The binder covered a mostly helical surface of a TfoX N-terminal domain-containing protein from Bacteroidota. On this surface, a hydrophobic patch lay alongside a run of glutamates, with a short loop and its exposed backbone at one edge.

Target sequence: MAYDEDLEKRLDAALNVFQKSISNYLSKKKMFGGLAIMYKGKMTVGIVKNDLMVRVVEGKMKDILKMDSVRPMDFTNRPLKEFIYVSSDGFKTEEELQNWIELGIEHAQNKLKQ

Starting antibody Fv: VH: QVQLQESGPGLVKPSETLSLTCTVSGFPVFFSYWHWVRQAPGKGLEWLGVISVSSGAEYNTPFTSRLTISVDTSKNQFSLKLSSVTAADTAVYYCARFTLSGGLHWGQGTLVTVSS VL: EIVLTQSPDFQSVTPKEKVTITCRASQSVIDNLHWYQQKPDQSPKLLIKHATTLLSGIPSRFSGSGSGTDFTLTINSLEAEDAATYYCQQYYSTRFTFGQGTKLEIK

The two are predicted to dock like this:
Amino acid sequence: MAYDEDLEKRLDAALNVFQKSISNYLSKKKMFGGLAIMYKGKMTVGIVKNDLMVRVVEGKMKDILKMDSVRPMDFTNRPLKEFIYVSSDGFKTEEELQNWIELGIEHAQNKLKQ
Amino acid sequence: QVQLQESGPGLVKPSETLSLTCTVSGFPVFFSYWHWVRQAPGKGLEWLGVISVSSGAEYNTPFTSRLTISVDTSKNQFSLKLSSVTAADTAVYYCARFTLSGGLHWGQGTLVTVSS
Amino acid sequence: EIVLTQSPDFQSVTPKEKVTITCRASQSVIDNLHWYQQKPDQSPKLLIKHATTLLSGIPSRFSGSGSGTDFTLTINSLEAEDAATYYCQQYYSTRFTFGQGTKLEIK
């Protein structure tokens, strides 16, 4: 089992609280032994084992990496500038989970405007 | 639970700068989008602007020359400065947090009176 | 700028009657529209999010409908406590705008 299925259920529920102009364009995709949520073809958040994977706009990365529950994604032995992992201590509540999802959606929307 | 509280002087003299601070409790200010909205006595709601740590500030067009919104992550606060005020700037000023899932969550509001 | 025009500006209504408030946007906002209730000396309170979704704790006599440019807030069987000013707000643009407000009075 490549990822936490209970976290997937929490993620599914959290995605349904967004407005239709967002939720109509969200989809799931299996990738890299995990799960990713796509917004208009751009990755937002995902699940790898028990961790949340989040894309974060570059301008927020320095501050976010200071959090205890956050570590950089070093998938290819080089730091990925706009990717983080969040441990379960960083999304204990549904509000915390929604906040991470909103950051991922922000990143996708930013990329679509470029 | 996220709470927002406006603070600052309730009385400001004409031509001076109105300065307000919103203190955010229960949530880090560097995550979301933070708004200022005002309401003159007996009038409707007027959106002033927004700030996020990553994107900076964006202002309603009539205020671009007079309005500055800033954020202080170390104090978990964001602030409003409105220069060259007149009696027309007398209003209740609200700070608010916007989320895609829940809309605007408002502070209690603070009345600022511009008078000699 | 996306302009929101509410109708009516004012209405005096007998308790138990149905009230309909409209909001028209100058361009499509899809479902990116909220309805707020504001009583005197209080901050606005969200009633309806995303045009149609009733917030938890709001009485079921309130409902929202519409999409695109034409939106409606309905109060079935008005209560005295519903005397307030109601605002629509779009968040389709990062530059938020509000309708001018609809004040309801009870007769």

All the structures and binding outcomes described here were computed, and none was measured. Antibody residues are marked HC for the heavy chain or LC for the light chain, and unmarked residues belong to the target. Numbering runs sequentially along each chain and follows no antibody scheme.

In the starting model, HC F30 and HC F31 covered the patch formed by I64, M67, W100 and L103. The third heavy-chain loop, CDR-H3, reached from E95, N99 and E102 across to V17 and F18, while the light chain met the stretch from V17 to S21. Each trial was made on, and compared with, the best design up to that point, called the working design.

Trial 1, LC D31E, ranked far lower than the starting design. In CDR-L1, LC D31 had rested against K20 and formed a hydrogen bond to its backbone. Glutamate keeps the charge but carries it one methylene farther out, which may have spoiled that fit. The variant could not be placed reliably on the target, so its contacts were unknown.

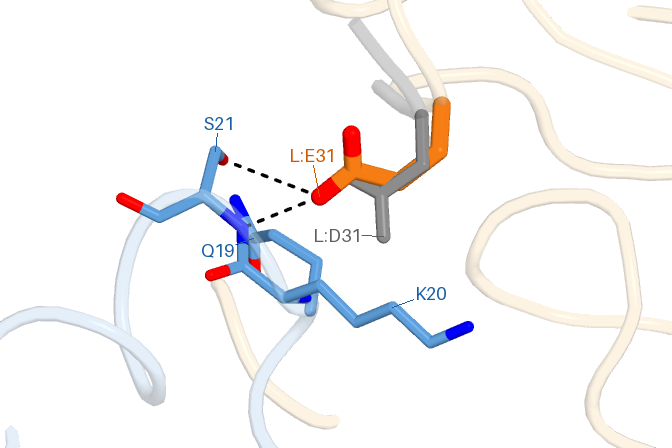
LC D31E beside Q19, K20 and S21, with the old side chain in gray, the new one in orange and target residues in blue. The close-ups each come from a single predicted structure, whose polar contacts are dashed; only those that persist from model to model count as bonds in the text.

In trial 2, HC Y33F was predicted to bind far more weakly. The edit removed only the hydroxyl through which this CDR-H1 tyrosine had hydrogen-bonded to E106, and no dependable model of the complex emerged. One possible reading was that a wholly nonpolar ring made a poor neighbor for the carboxylate.

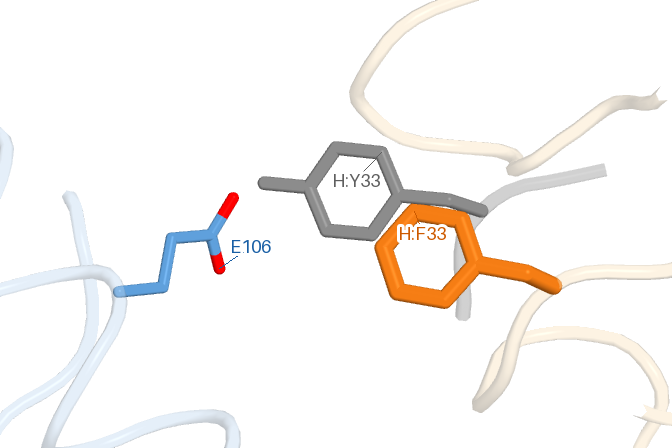
HC Y33F next to the target's E106.

Trial 3 combined HC F31Y + HC S101F + LC D31E and ranked far lower, with no trustworthy binding arrangement. The first edit added a hydroxyl to a ring that had sat among hydrophobic side chains. The second put a bulky ring where a CDR-H3 serine had touched V17 and F18 and hydrogen-bonded to Q98 and E102. Either could have been costly, but LC D31E had already caused a large drop alone, so neither could be judged separately.

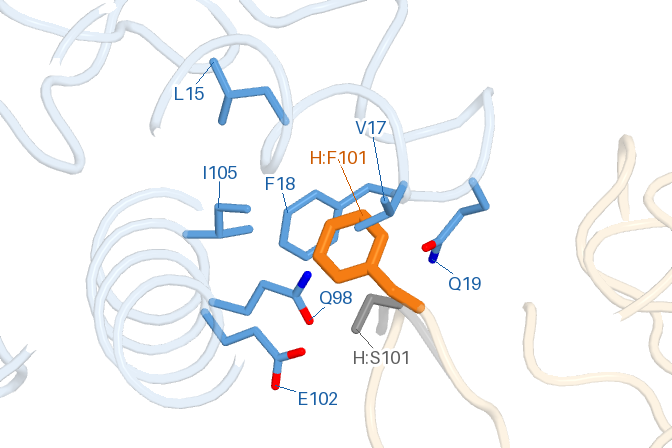
HC S101F, laid onto the earlier design's pose, among target residues including V17, F18, Q98 and E102.

LC D31S, in trial 4, was expected to reduce affinity sharply. The prediction again failed to settle on a placement. Serine is shorter than aspartate and has no charge to complement K20. Together with the glutamate result, this suggested that the position needed both the carboxylate and the particular reach of aspartate.

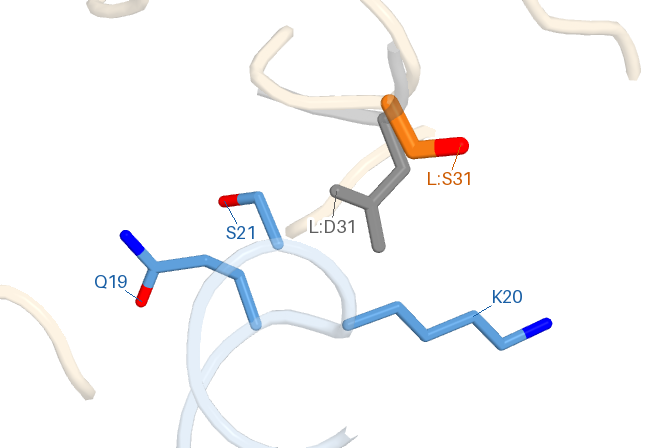
LC D31S near Q19, K20 and S21, with the variant laid onto the earlier design's pose.

Trial 5 introduced HC S52D, which was predicted to bind better. The CDR-H2 serine had made no lasting contact, whereas the aspartate formed a salt bridge with K60, though it also lay near the like charge of E106. Close by, HC S54 came against G59 and gave up its hydrogen bond to E106. The exchange appeared favorable in this setting, and HC S52D entered the working design.

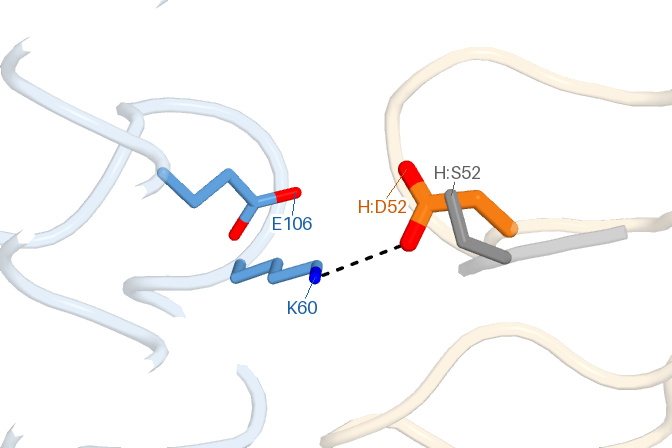
HC S52D with the target's K60 and E106.

With HC R97G, trial 6 ranked far below the new working design. This arginine, at the base of CDR-H3, had formed a salt bridge with E95 and a hydrogen bond to N99. Glycine can offer neither and also loosens the backbone, and either effect might explain why no convincing complex was found.

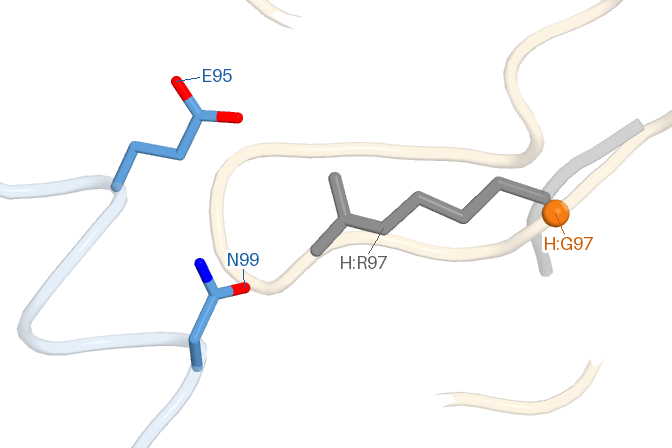
HC R97G, overlaid on the earlier design's pose, beside E95 and N99.

Trial 7, LC L55V, left predicted binding about the same. Neither leucine nor valine at this CDR-L2 position kept in contact with the target, so trimming the side chain seemed to matter little. The leucine was retained.

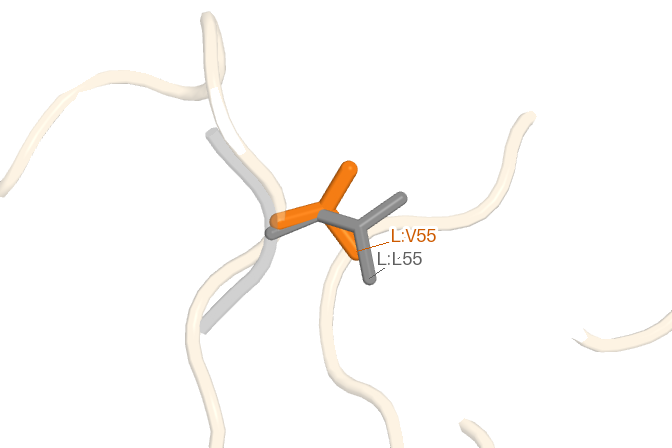
LC L55V, with no target residue near enough to be drawn.

In trial 8, HC Y33R ranked higher and was carried forward. The tyrosine's hydrogen bond to E106 disappeared, and the arginine formed no persistent contact in its place, so the contacts did not explain the gain. A positive charge near an acidic surface might have helped at a distance. The hydrogen bond was evidently dispensable in this design, which cautioned against blaming the phenylalanine result on its loss alone.

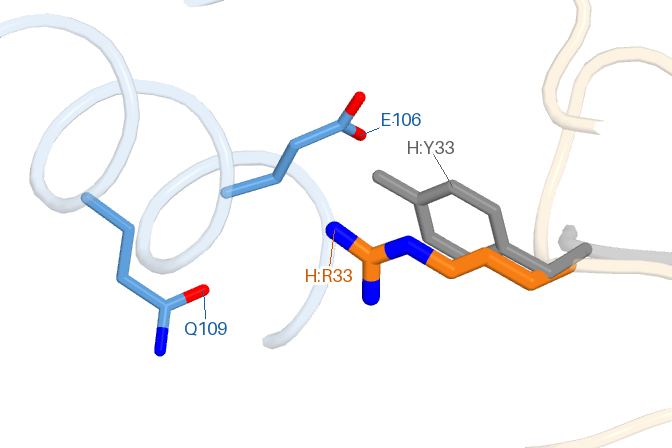
HC Y33R with the target's E106 and Q109.

Trial 9, HC F30N + LC N32Q + LC H50N, was predicted to bind far worse. HC F30 had lain against D63, I64 and M67, with its backbone hydrogen-bonded to K60, whereas asparagine offered only a hydrogen bond to D63. In CDR-L1, the longer LC Q32 lost the hydrogen bond to S21 and merely grazed Q19 and S21. In CDR-L2, LC N50 still touched Q19 but lacked the histidine's hydrogen bonds to the backbone of V17 and Q19.

The changes spread to unedited residues: HC F31 traded N99 and W100 for K60, D63 and I64, and HC L100 lost touch with I105. Poorer hydrophobic cover and a looser hold on the target loop were both plausible causes, and the trial could not separate them.

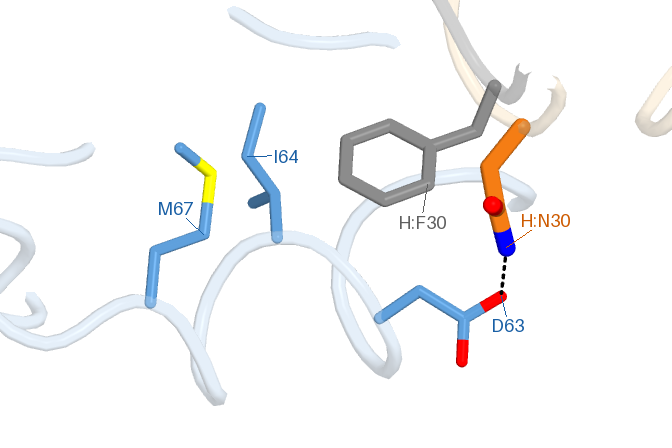
HC F30N beside D63, I64 and M67.

Trial 10 brought together HC R33N + LC Y91R + LC R95P, a set expected to enhance affinity. In CDR-L3, LC Y91 had leaned on Q19, and its replacement had no regular partner on the target. The other two positions had none before or after.

The gains appeared elsewhere. HC F31 came against I64, HC L100 formed a backbone-to-backbone hydrogen bond with Q19, and HC R97 switched its salt bridge from E95 to E102. Meanwhile, HC F30 lost its backbone bond to K60, and HC S101 drew away from F18. The edits may have acted indirectly by adjusting how the loops sat, although none could be credited individually. All three joined the working design.

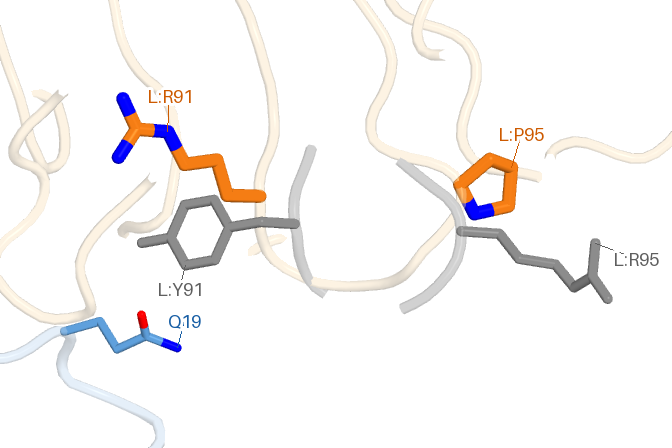
LC Y91R and LC R95P with the target's Q19.

Trial 11 applied LC D31S to this updated design, and the edit was expected to hurt binding. The serine only brushed K20, without the aspartate's close fit or its hydrogen bond to the backbone. The penalty was clear, though smaller than in trial 4, and supported the same preference for aspartate.

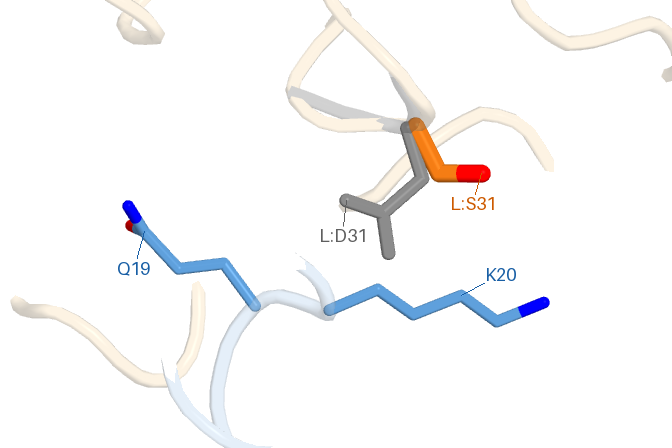
LC D31S next to Q19 and K20.

HC D52S, in trial 12, restored the original residue and ranked about level with the working design. The K60 salt bridge vanished, as did the one between HC R97 and E102. In return, E106 no longer faced a like charge at this position and regained its hydrogen bond from HC S54. These effects may have roughly cancelled, so an edit that had helped earlier seemed unnecessary once other residues had changed. The working design kept HC D52.

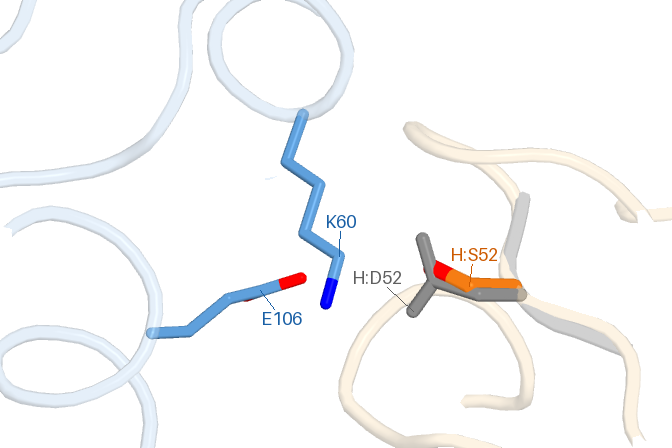
HC D52S beside K60 and E106.

In trial 13, HC R97L was predicted to bind much more weakly, and the antibody found no well-defined position. The arginine had been hydrogen-bonded to N99 and paired with E102. Leucine preserved some bulk but could make neither interaction. Since it fared as poorly as glycine, the charged, hydrogen-bonding tip of arginine seemed to be what counted.

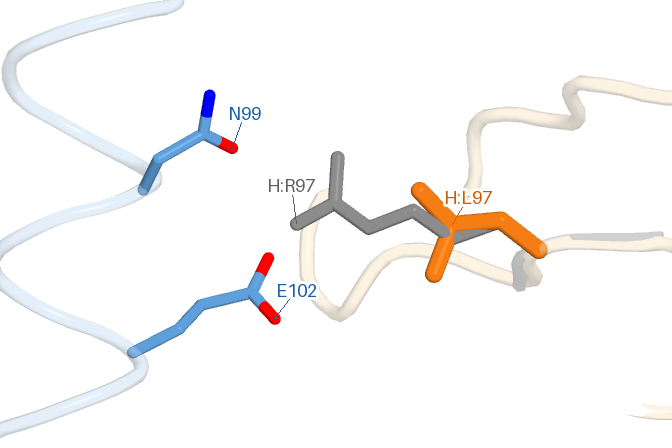
HC R97L near N99 and E102, superimposed on the earlier design's pose.

Trial 14, HC D52E, ranked far lower. Like aspartate, glutamate formed a salt bridge with K60 and sat close to E106. HC S54 lost its contact with K60, while the backbone of HC F30 regained a hydrogen bond to it. These modest differences did not account for so large a drop. Because serine and aspartate were both tolerated, the longer side chain may have been hard to accommodate.

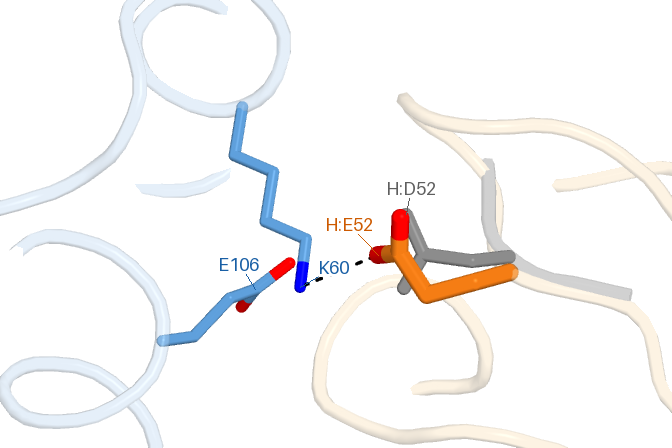
HC D52E with the target's K60 and E106.

HC S101E, in trial 15, was expected to reduce affinity greatly. In the working design the serine simply nestled against V17, and the variant yielded no reliable complex. Glutamate would have brought extra bulk and a negative charge near E102, so crowding and repulsion were both reasonable explanations.

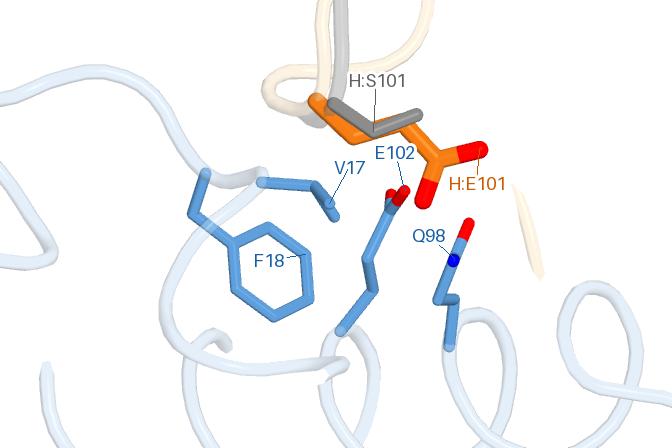
HC S101E, laid onto the earlier design's pose, among V17, F18, Q98 and E102.

Trial 16 made the edit HC S54D, which was predicted to bind far worse. The CDR-H2 serine had fitted against G59 and K60. With aspartate, the antibody shifted on the target, the new side chain paired with R55, and HC F31 lost contact with I64. Another carboxylate near HC D52 and the target's E106 may have disfavored the original placement, and the new salt bridge evidently did not compensate.

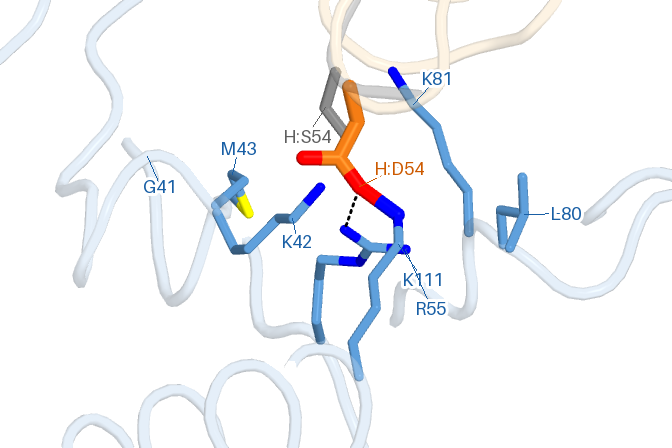
HC S54D, with the old binder laid onto the new pose, near target residues including K42, M43, R55 and K81.

The best design overall was therefore the one from trial 10, which ranked far higher than the start and had a confidently predicted interface. Relative to the starting antibody, it carried HC Y33N + HC S52D + LC Y91R + LC R95P.

Final design: VH: QVQLQESGPGLVKPSETLSLTCTVSGFPVFFSNWHWVRQAPGKGLEWLGVIDVSSGAEYNTPFTSRLTISVDTSKNQFSLKLSSVTAADTAVYYCARFTLSGGLHWGQGTLVTVSS VL: EIVLTQSPDFQSVTPKEKVTITCRASQSVIDNLHWYQQKPDQSPKLLIKHATTLLSGIPSRFSGSGSGTDFTLTINSLEAEDAATYYCQQRYSTPFTFGQGTKLEIK

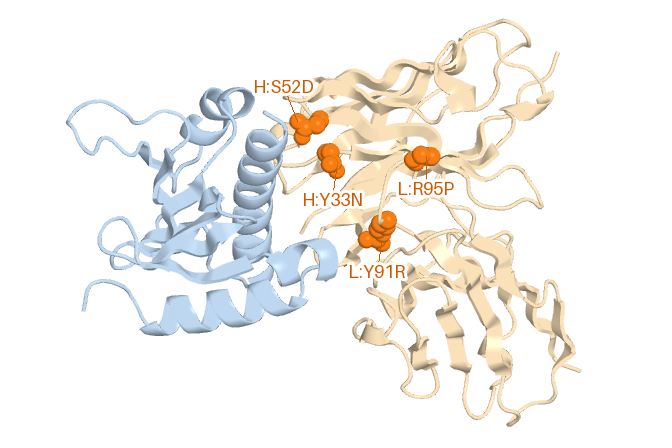
The whole final complex, with the target in pale blue, the binder in pale orange and side chains that differ from the start as orange spheres.

Taken together, the predictions favored a binder that covered the hydrophobic patch with aromatic rings: HC F30 against I64 and M67, and HC F31 reaching on to W100 and L103. HC L100 added nonpolar contact with F18 and I105 and backbone hydrogen bonds to Q19 and E102, though it was never varied. Single edits gave the strongest support to an arginine at HC 97, facing N99 and the nearby glutamates, and an aspartate at LC 31, holding the backbone of K20. LC N32 and LC H50 lined the same target loop, but were tested only within a combined edit.

Around these anchors, the predictions favored small side chains: serine at HC 54 and HC 101, and aspartate or serine at HC 52. HC 33 accepted polar residues without needing a direct contact. The changes to avoid were phenylalanine at HC 33, glycine or leucine at HC 97, a longer acid at HC 52 or LC 31, serine at LC 31, and new negative charge at HC 54 or HC 101, close to the target's acidic helix.